A tryptophan, set in a helix just beyond a short histidine-bearing loop, marks one side of the site considered here. The target is a glycolipid transfer protein domain-containing protein from Neoptera, possibly a single domain of it, and the binder is a 121-residue nanobody. Binding has not been measured, and every structure and effect described comes from computational prediction.

Target sequence: MGSIFSFVASDLKDKIGILEELQKADSTGNFSTFKKMVNYERDNGLLNKQGYVSGSRTLLRLHRGLDFIRLFLKQIEELKAEEKTVKACQDAYNCTLAKYHGWLIRKSAVLAMHALPTREALLIKVCGSHEEIERGVQVLPKMLEVTAEAYKRTDDLYTTCDLHGLP

Starting nanobody: QVQLVESGGGLVQAGGSLRLSCAASGFTYNLYVLAWYRQAPGKEREWVAAIYRIGGSTRYADSVKGRFTISRDNAKNTVYLQMNSLKPEDTAVYYCNVTAAFFLDEDYDYWGQGTQVTVSA

Predicted starting complex, target first:
Amino acid sequence: MGSIFSFVASDLKDKIGILEELQKADSTGNFSTFKKMVNYERDNGLLNKQGYVSGSRTLLRLHRGLDFIRLFLKQIEELKAEEKTVKACQDAYNCTLAKYHGWLIRKSAVLAMHALPTREALLIKVCGSHEEIERGVQVLPKMLEVTAEAYKRTDDLYTTCDLHGLP
Amino acid sequence: QVQLVESGGGLVQAGGSLRLSCAASGFTYNLYVLAWYRQAPGKEREWVAAIYRIGGSTRYADSVKGRFTISRDNAKNTVYLQMNSLKPEDTAVYYCNVTAAFFLDEDYDYWGQGTQVTVSA
């Protein structure tokens, strides 16, 4: 599936892998929490070091991605099973990630979203089977609550450190 | 490493045609757009045409609509600009461009070296 769903999943996997590699290589505990990682990288000149993939820059992109995902899922909650998810995705994108893209990439992203299926078909892919959809929908409000808390804590960290503008 | 190599420029009389090519390689971004820009002496670089990877949609600047056609050969990773009914005001250096991103990242622009197109009266 060459849709935006597969692009998001691939980007998430790659970025999570970067953070996991940094934590795995860390013998001193500097990467044991996001706050420690951010402080360590800032204090040691690692935020912009050539040849080094900063965990702080990676986490910022995951943080922005979480904003998009949460808004998309909120809109999915309100769709009927047979309704297409394209508009919900486009709306979520325009409210969150579009500002980091120029007009050509925004158009390319919108074109990629046209391949998105109905709510039911999307949830089958996410939940694994048609039978798991009801369970998935039932846990979604709690997942949104938990991720809102995670989002706020990460957002507060980057605000306190004045790092929302990391390239 | 992303590389863009243009070819096909030259001198042509007004009303003539040229076909520009751009060989593109070395990128694996999930979102990208192939485009042509041009820059005339003393002027700012301006967008000419774009072709989207997904769906193959094309877009053109008003000044070239109906005269220029952008196309892509996916097998060769090559983008083309067919320029017909050329006018002296089309004289410029033409640049191949890729604008690319991973969905969660900001855009990157990649540029070729440019190829000169000169249209004589």
């Amino acid at each position: 599936m060459g849709s935006i769903f597969s692009f998001v999943a691939s980007d998430l996997k790659d970025k999570i892998g970067i953070l996991e590699e940094l934590q795995k290589a860390d013998s001193t505990g500097n990467f044991s929490t996001f706050k420690k990682m951010v402080n360590y990288e800032r204090d040691n000149g690692l935020l912009n070091k050539q040849g080094y993939v900063s965990g702080s820059r990676t986490l910022l992109r995951l943080h922005r991605g979480l904003d998009f995902i949460r808004l998309f899922l909120k809109q999915i909650e309100e769709l009927k099973a047979e309704e297409k998810t394209v508009k919900a995705c486009q709306d979520a994108y325009n409210c969150t990630l579009a500002k980091y893209h120029g007009w050509l990439i925004r158009k390319s992203a919108v074109l990629a979203m046209h391949a998105l299926p109905t709510r039911e078909a999307l949830l089958i892919k996410v939940c694994g089977s048609h039978e798991e959809i009801e369970r998935g929908v039932q846990v979604l409000p709690k997942m949104l609550e938990v991720t809102a808390e995670a989002y706020k804590r990460t957002d507060d960290l980057y605000t306190t450190c004045d790092l929302h503008g990391l390239p | 490493q992303v590389q863009l190599v243009e070819s096909g420029g030259g001198l042509v009389q007004a009303g003539g045609s040229l076909r520009l090519s751009c060989a593109a390689s070395g990128f694996t971004y999930n979102l990208y757009v192939l485009a042509w820009y041009r820059q005339a002496p003393g002027k700012e670089r301006e967008w000419v045409a774009a072709i989207y990877r997904i769906g193959g949609s094309t877009r053109y600047a008003d000044s070239v609509k109906g005269r220029f056609t952008i196309s892509r050969d996916n097998a060769k990773n090559t983008v083309y600009l067919q320029m017909n009914s050329l006018k002296p005001e089309d004289t410029a250096v033409y640049y191949c461009n890729v604008t690319a991103a991973f969905f969660l990242d900001e855009d990157y622009d990649y540029w070729g070296q440019g190829t000169q197109v000169t249209v004589s009266a």

Numbering is sequential along each chain, with no antibody scheme applied. In the starting model, the target's Trp103 rests against framework Trp47 of the binder. CDR1 and CDR2 cover a mostly nonpolar surface that includes the target's Phe7, Leu104, Ile105 and Leu111, while CDR3 reaches its Asp11, Lys15, Arg61, Arg64 and His101. Each candidate carries one substitution and is compared with the reference, the best design so far, which at first is the starting nanobody.

The first candidate has glutamine in place of Asp105 in CDR3, and the result is a large predicted loss. The aspartate forms a salt bridge with the target's Lys15 and a backbone hydrogen bond to its His101. Glutamine is both neutral and longer, and with no reliable pose for the candidate, this result alone cannot separate the two changes.

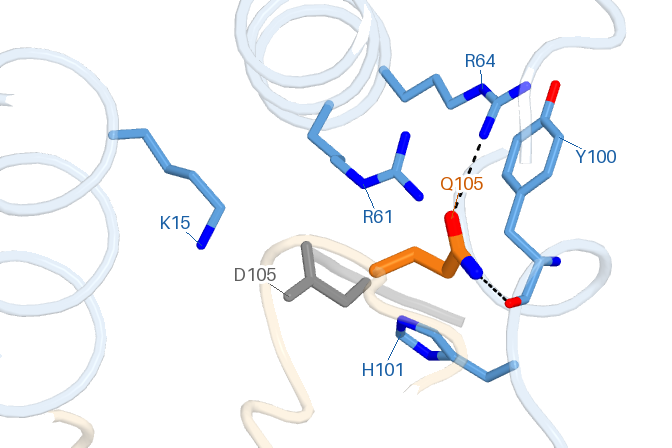
Glutamine in place of Asp105 near target Lys15, Arg61 and His101, with the old side chain gray, the new one orange and target residues blue. Here and below, any dashes link polar atoms that lie close in one sampled model; only those that persist from model to model count as bonds in the text.

Isoleucine in place of Thr99, also in CDR3, is predicted to be very harmful. Threonine lies against the target's Ile105, whereas the candidate cannot be placed with confidence. A nonpolar neighbor might seem to suit isoleucine, but the extra bulk or the missing hydroxyl may disturb the base of the loop.

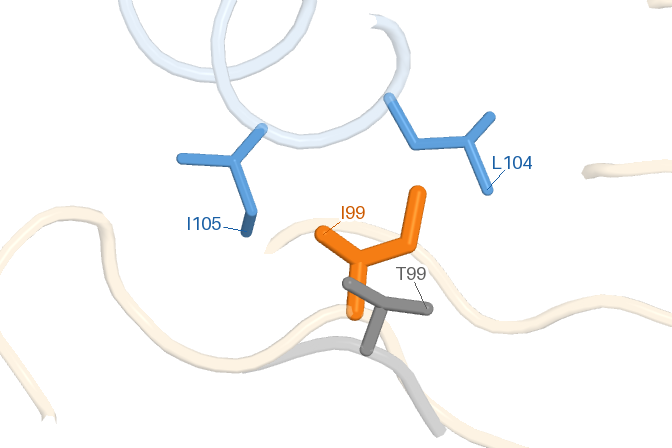
Isoleucine in place of Thr99, overlaid on the reference pose, with target Leu104 and Ile105.

With phenylalanine in place of Tyr52 in CDR2, the nanobody is expected to be a stronger binder. Both rings sit against the target's Leu104, Lys107, Ser108 and Leu111, so the contacts do not account for the difference. Plausibly, removing a hydroxyl that has no partner on the target lowers the cost of burying the ring. This candidate becomes the reference.

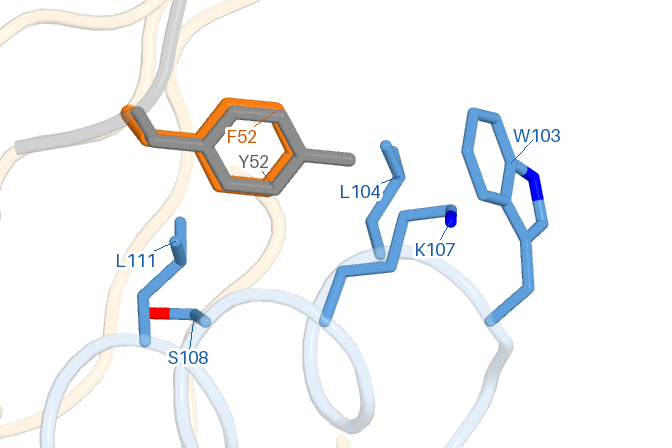
Phenylalanine in place of Tyr52, with target Leu104, Lys107, Ser108 and Leu111.

Threonine in place of Leu31 in CDR1 brings a large predicted loss. Leucine spans the target's Phe7, Ile105 and Ala109, while the shorter, more polar threonine reaches only Ile105. The binder's Ile54 also leaves target Leu111, and its Ala101 leaves target Ile105, suggesting that the surrounding packing loosens.

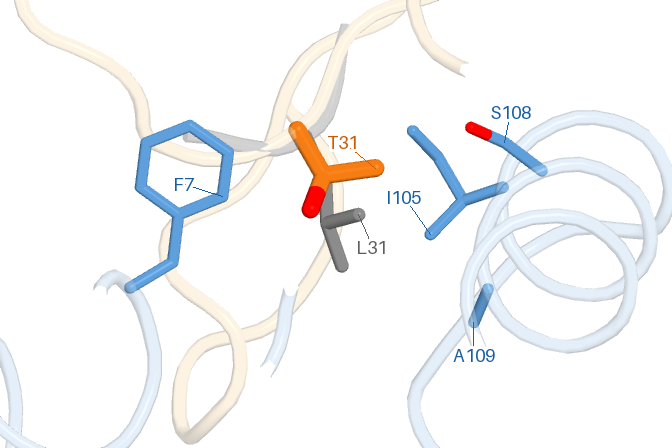
Threonine in place of Leu31, with target Phe7, Ile105 and Ala109.

A much weaker binder is expected from isoleucine in place of Val33 in CDR1. Valine touches the target's Leu104, and isoleucine extends this to Ile105 and Ser108, but the binder's Ile54 loses target Leu111. The added carbon may wedge the surfaces apart, so that touching more residues gives a poorer fit.

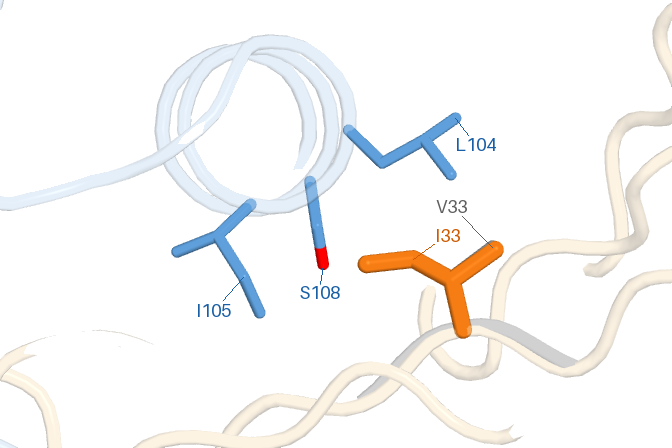
Isoleucine in place of Val33, with target Leu104, Ile105 and Ser108.

Alanine in place of Leu31 is predicted to be very harmful. It only grazes the target's Ile105 and gives up Phe7 and Ala109, while the binder's Phe52, Ile54 and Phe103 each lose some packing. New CDR3 contacts, including a salt bridge from Asp105 to target Arg61, do not compensate. Since alanine is nonpolar, the loss it shares with threonine points to insufficient reach.

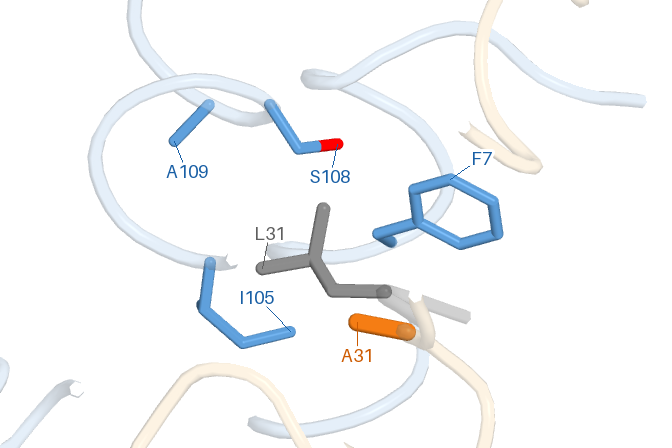
Alanine in place of Leu31, with target Phe7, Ile105 and Ala109.

Arginine in place of Phe103 in CDR3 gives a large predicted loss. The phenyl ring occupies a hydrophobic pocket formed by the target's Ile4, Val8, Phe68, Tyr93, Leu97 and Met113. No dependable pose emerges with arginine, whose charge would probably be costly to bury there.

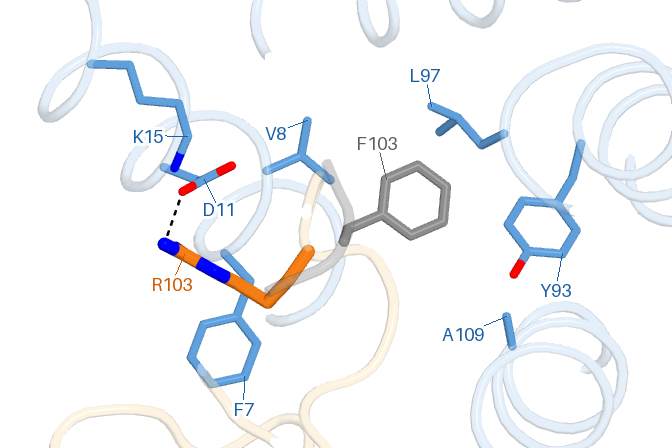
Arginine in place of Phe103, with target Val8, Asp11, Tyr93 and Leu97.

Asparagine in place of Asp105 is predicted to be harmless, though it offers no gain. The salt bridge to the target's Lys15 becomes a hydrogen bond, and the backbone bond to its His101 persists. Set beside glutamine, this suggests that side-chain length matters more here than charge. The reference keeps aspartate.

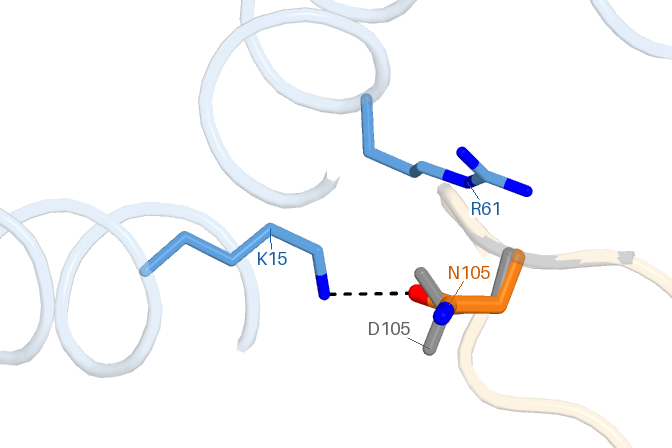
Asparagine in place of Asp105, with target Lys15 and Arg61.

The candidate with lysine in place of Leu104 in CDR3 is expected to bind far more weakly. This leucine lies against the target's Asp11, Leu12 and Lys15, and its backbone hydrogen-bonds to Asp11. Lysine yields no trustworthy pose. Although the aspartate might attract it, the new charge would also be near Lys15 and Arg61, in a space that seems to suit hydrocarbon.

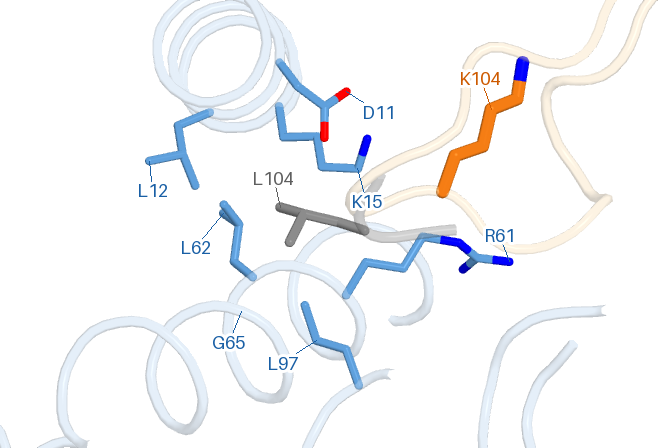
Lysine in place of Leu104, with target Asp11, Leu12, Lys15 and Arg61.

For histidine in place of Phe103, the predicted loss is large. The reference's packing in the pocket lined by target Val8, Phe68 and Leu97 gives way to an uncertain pose. Histidine retains a flat ring, but it is smaller and polar, so aromatic character alone appears insufficient.

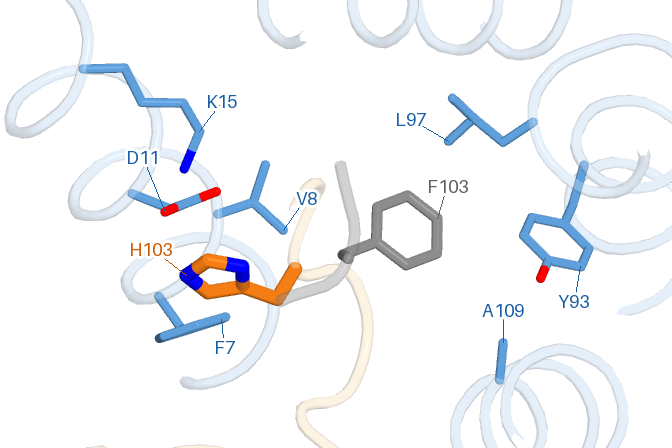
Histidine in place of Phe103, with target Val8, Tyr93 and Leu97.

Methionine in place of Leu31 leaves predicted binding about the same. It preserves the contacts with the target's Phe7, Ile105 and Ala109, although the binder's Ile54 slips off Phe7. This supports the idea that the position needs a nonpolar chain long enough to span the patch. Leucine stays in the reference.

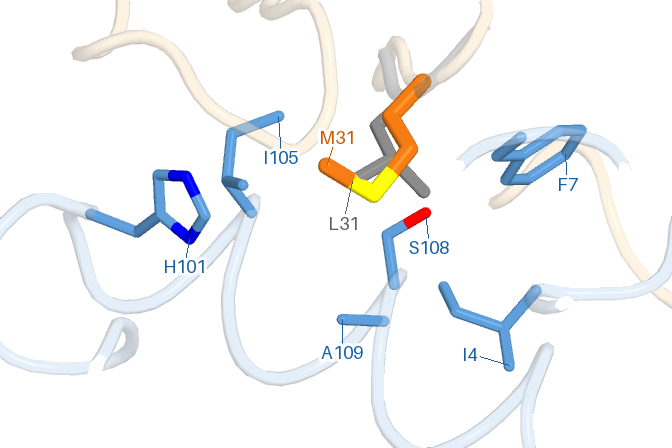
Methionine in place of Leu31, with target Phe7, Ile105 and Ala109.

Leucine in place of Asn30 in CDR1 is predicted to be harmful. In the reference, asparagine rests on the target's Phe7, and leucine keeps that contact while adding Ser3. Elsewhere, the binder's Trp47 parts from target Trp103 and its Ile54 from target Phe7, which may reflect a small shift of the whole nanobody.

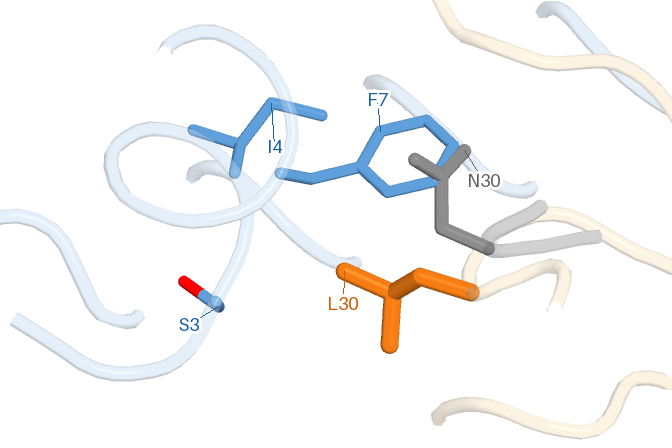
Leucine in place of Asn30, with target Ser3, Ile4 and Phe7.

A large predicted loss follows from tyrosine in place of Leu104. Leucine fits against the target's Asp11, Leu12 and Lys15, but the tyrosine candidate has no convincing placement. Its rigid ring and hydroxyl may be too large for the space.

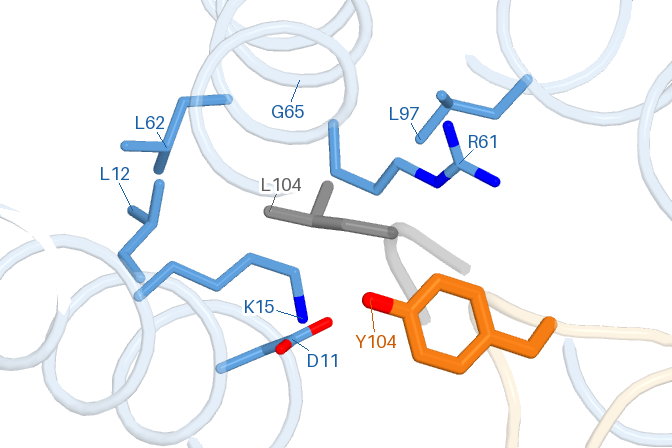
Tyrosine in place of Leu104, overlaid on the reference pose, with target Asp11, Leu12, Lys15 and Leu97.

Phenylalanine in place of Asn30 is predicted to be neutral. The ring spreads beyond the target's Phe7 to Gly2, Ser3, Ile4 and Ala112. The binder's Phe103 trades target Ile4 for Phe7, its Leu104 gains target Arg61 and Leu97, and its Ile54 loses target Phe7. These changes may offset one another, though they do not clearly explain why phenylalanine fares better than leucine. Asparagine is retained.

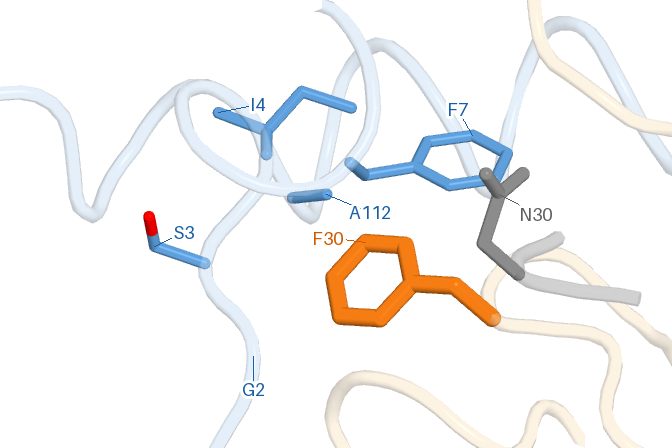
Phenylalanine in place of Asn30, with target Gly2, Ser3, Ile4, Phe7 and Ala112.

With asparagine in place of Leu104, a much weaker binder is expected. The packing against the target's Asp11, Leu12 and Lys15 is again replaced by an unresolved pose. Asparagine resembles leucine in shape but is polar, so the three substitutions here together suggest a need for both moderate size and hydrophobicity.

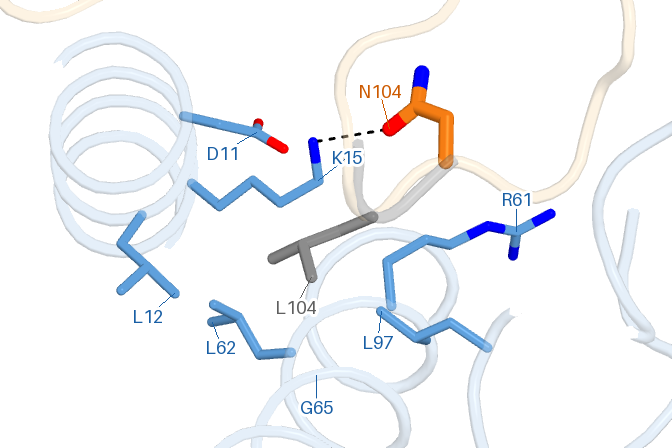
Asparagine in place of Leu104, with target Asp11, Leu12, Lys15 and Leu97.

Serine in place of Ala101 in CDR3 produces a predicted gain. Both residues contact the target's Ile105, and the hydroxyl makes no new bond to the target. The binder's Leu104 gains target Leu97, while its Phe103 loses target Met113 and a backbone hydrogen bond to Asp11, and its Ile54 loses target Phe7. The loop may settle differently, but the contacts leave the gain unexplained. This candidate becomes the reference.

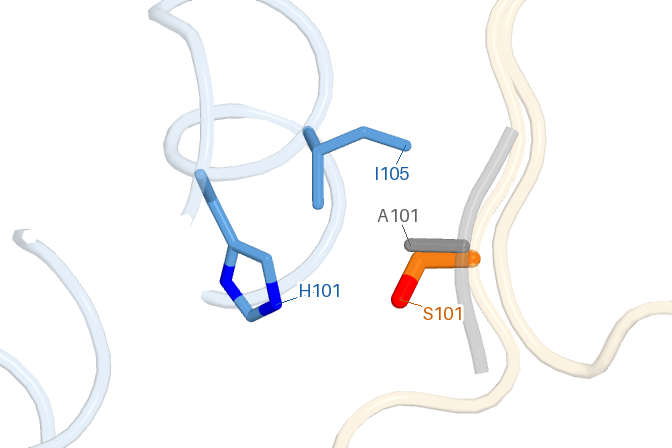
Serine in place of Ala101, with target His101 and Ile105.

Leucine in place of Phe103 is predicted to be very harmful. It still touches the target's Ile4, Tyr93 and Leu97, keeps the backbone bond to His101 and adds one to Asp11, but no longer reaches Val8 or Phe68. Taken with arginine and histidine, this implies that the pocket needs a side chain that is both nonpolar and large enough to fill it.

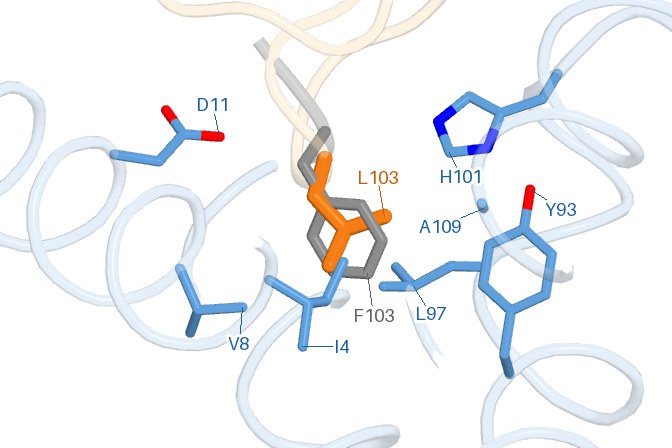
Leucine in place of Phe103, with target Ile4, Val8, Tyr93 and Leu97.

The best design overall carries phenylalanine in place of Tyr52 and serine in place of Ala101. It is expected to be a much stronger binder than the starting nanobody, and its interface is modelled with confidence.

Final nanobody: QVQLVESGGGLVQAGGSLRLSCAASGFTYNLYVLAWYRQAPGKEREWVAAIFRIGGSTRYADSVKGRFTISRDNAKNTVYLQMNSLKPEDTAVYYCNVTASFFLDEDYDYWGQGTQVTVSA

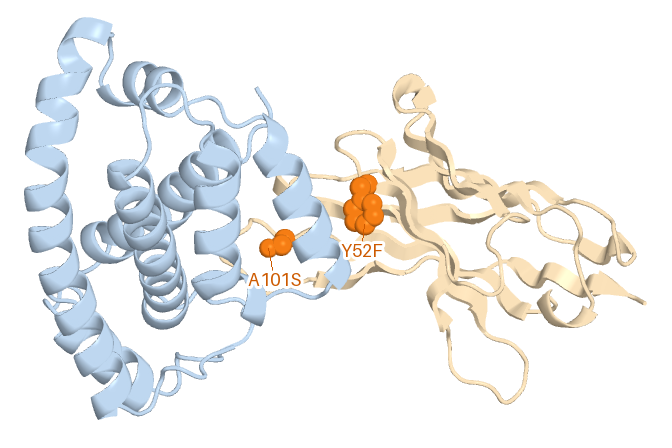
The final complex, with the target pale blue, the binder pale orange and the side chains that differ from the start as orange spheres.

Against this target, the predictions favor a binder anchored by Phe103 in the hydrophobic pocket and by Leu104 beside target Leu12 and Leu97. They favor leucine or methionine at binder position 31, across target Phe7, Ile105 and Ala109, and phenylalanine over tyrosine at 52. Compact side chains suit the face around target Leu104 and Ile105, namely the binder's Val33, Thr99 and Ser101, while position 30 accepts asparagine or phenylalanine better than leucine. Binder position 105 takes a short polar partner for target Lys15, either aspartate or asparagine. The binder's Glu106 pairs with target Arg61 and Arg64, though its importance is untested. The predictions disfavor polar or differently sized replacements for the two anchors, shortening at 31, and added length at 33, 99 or 105.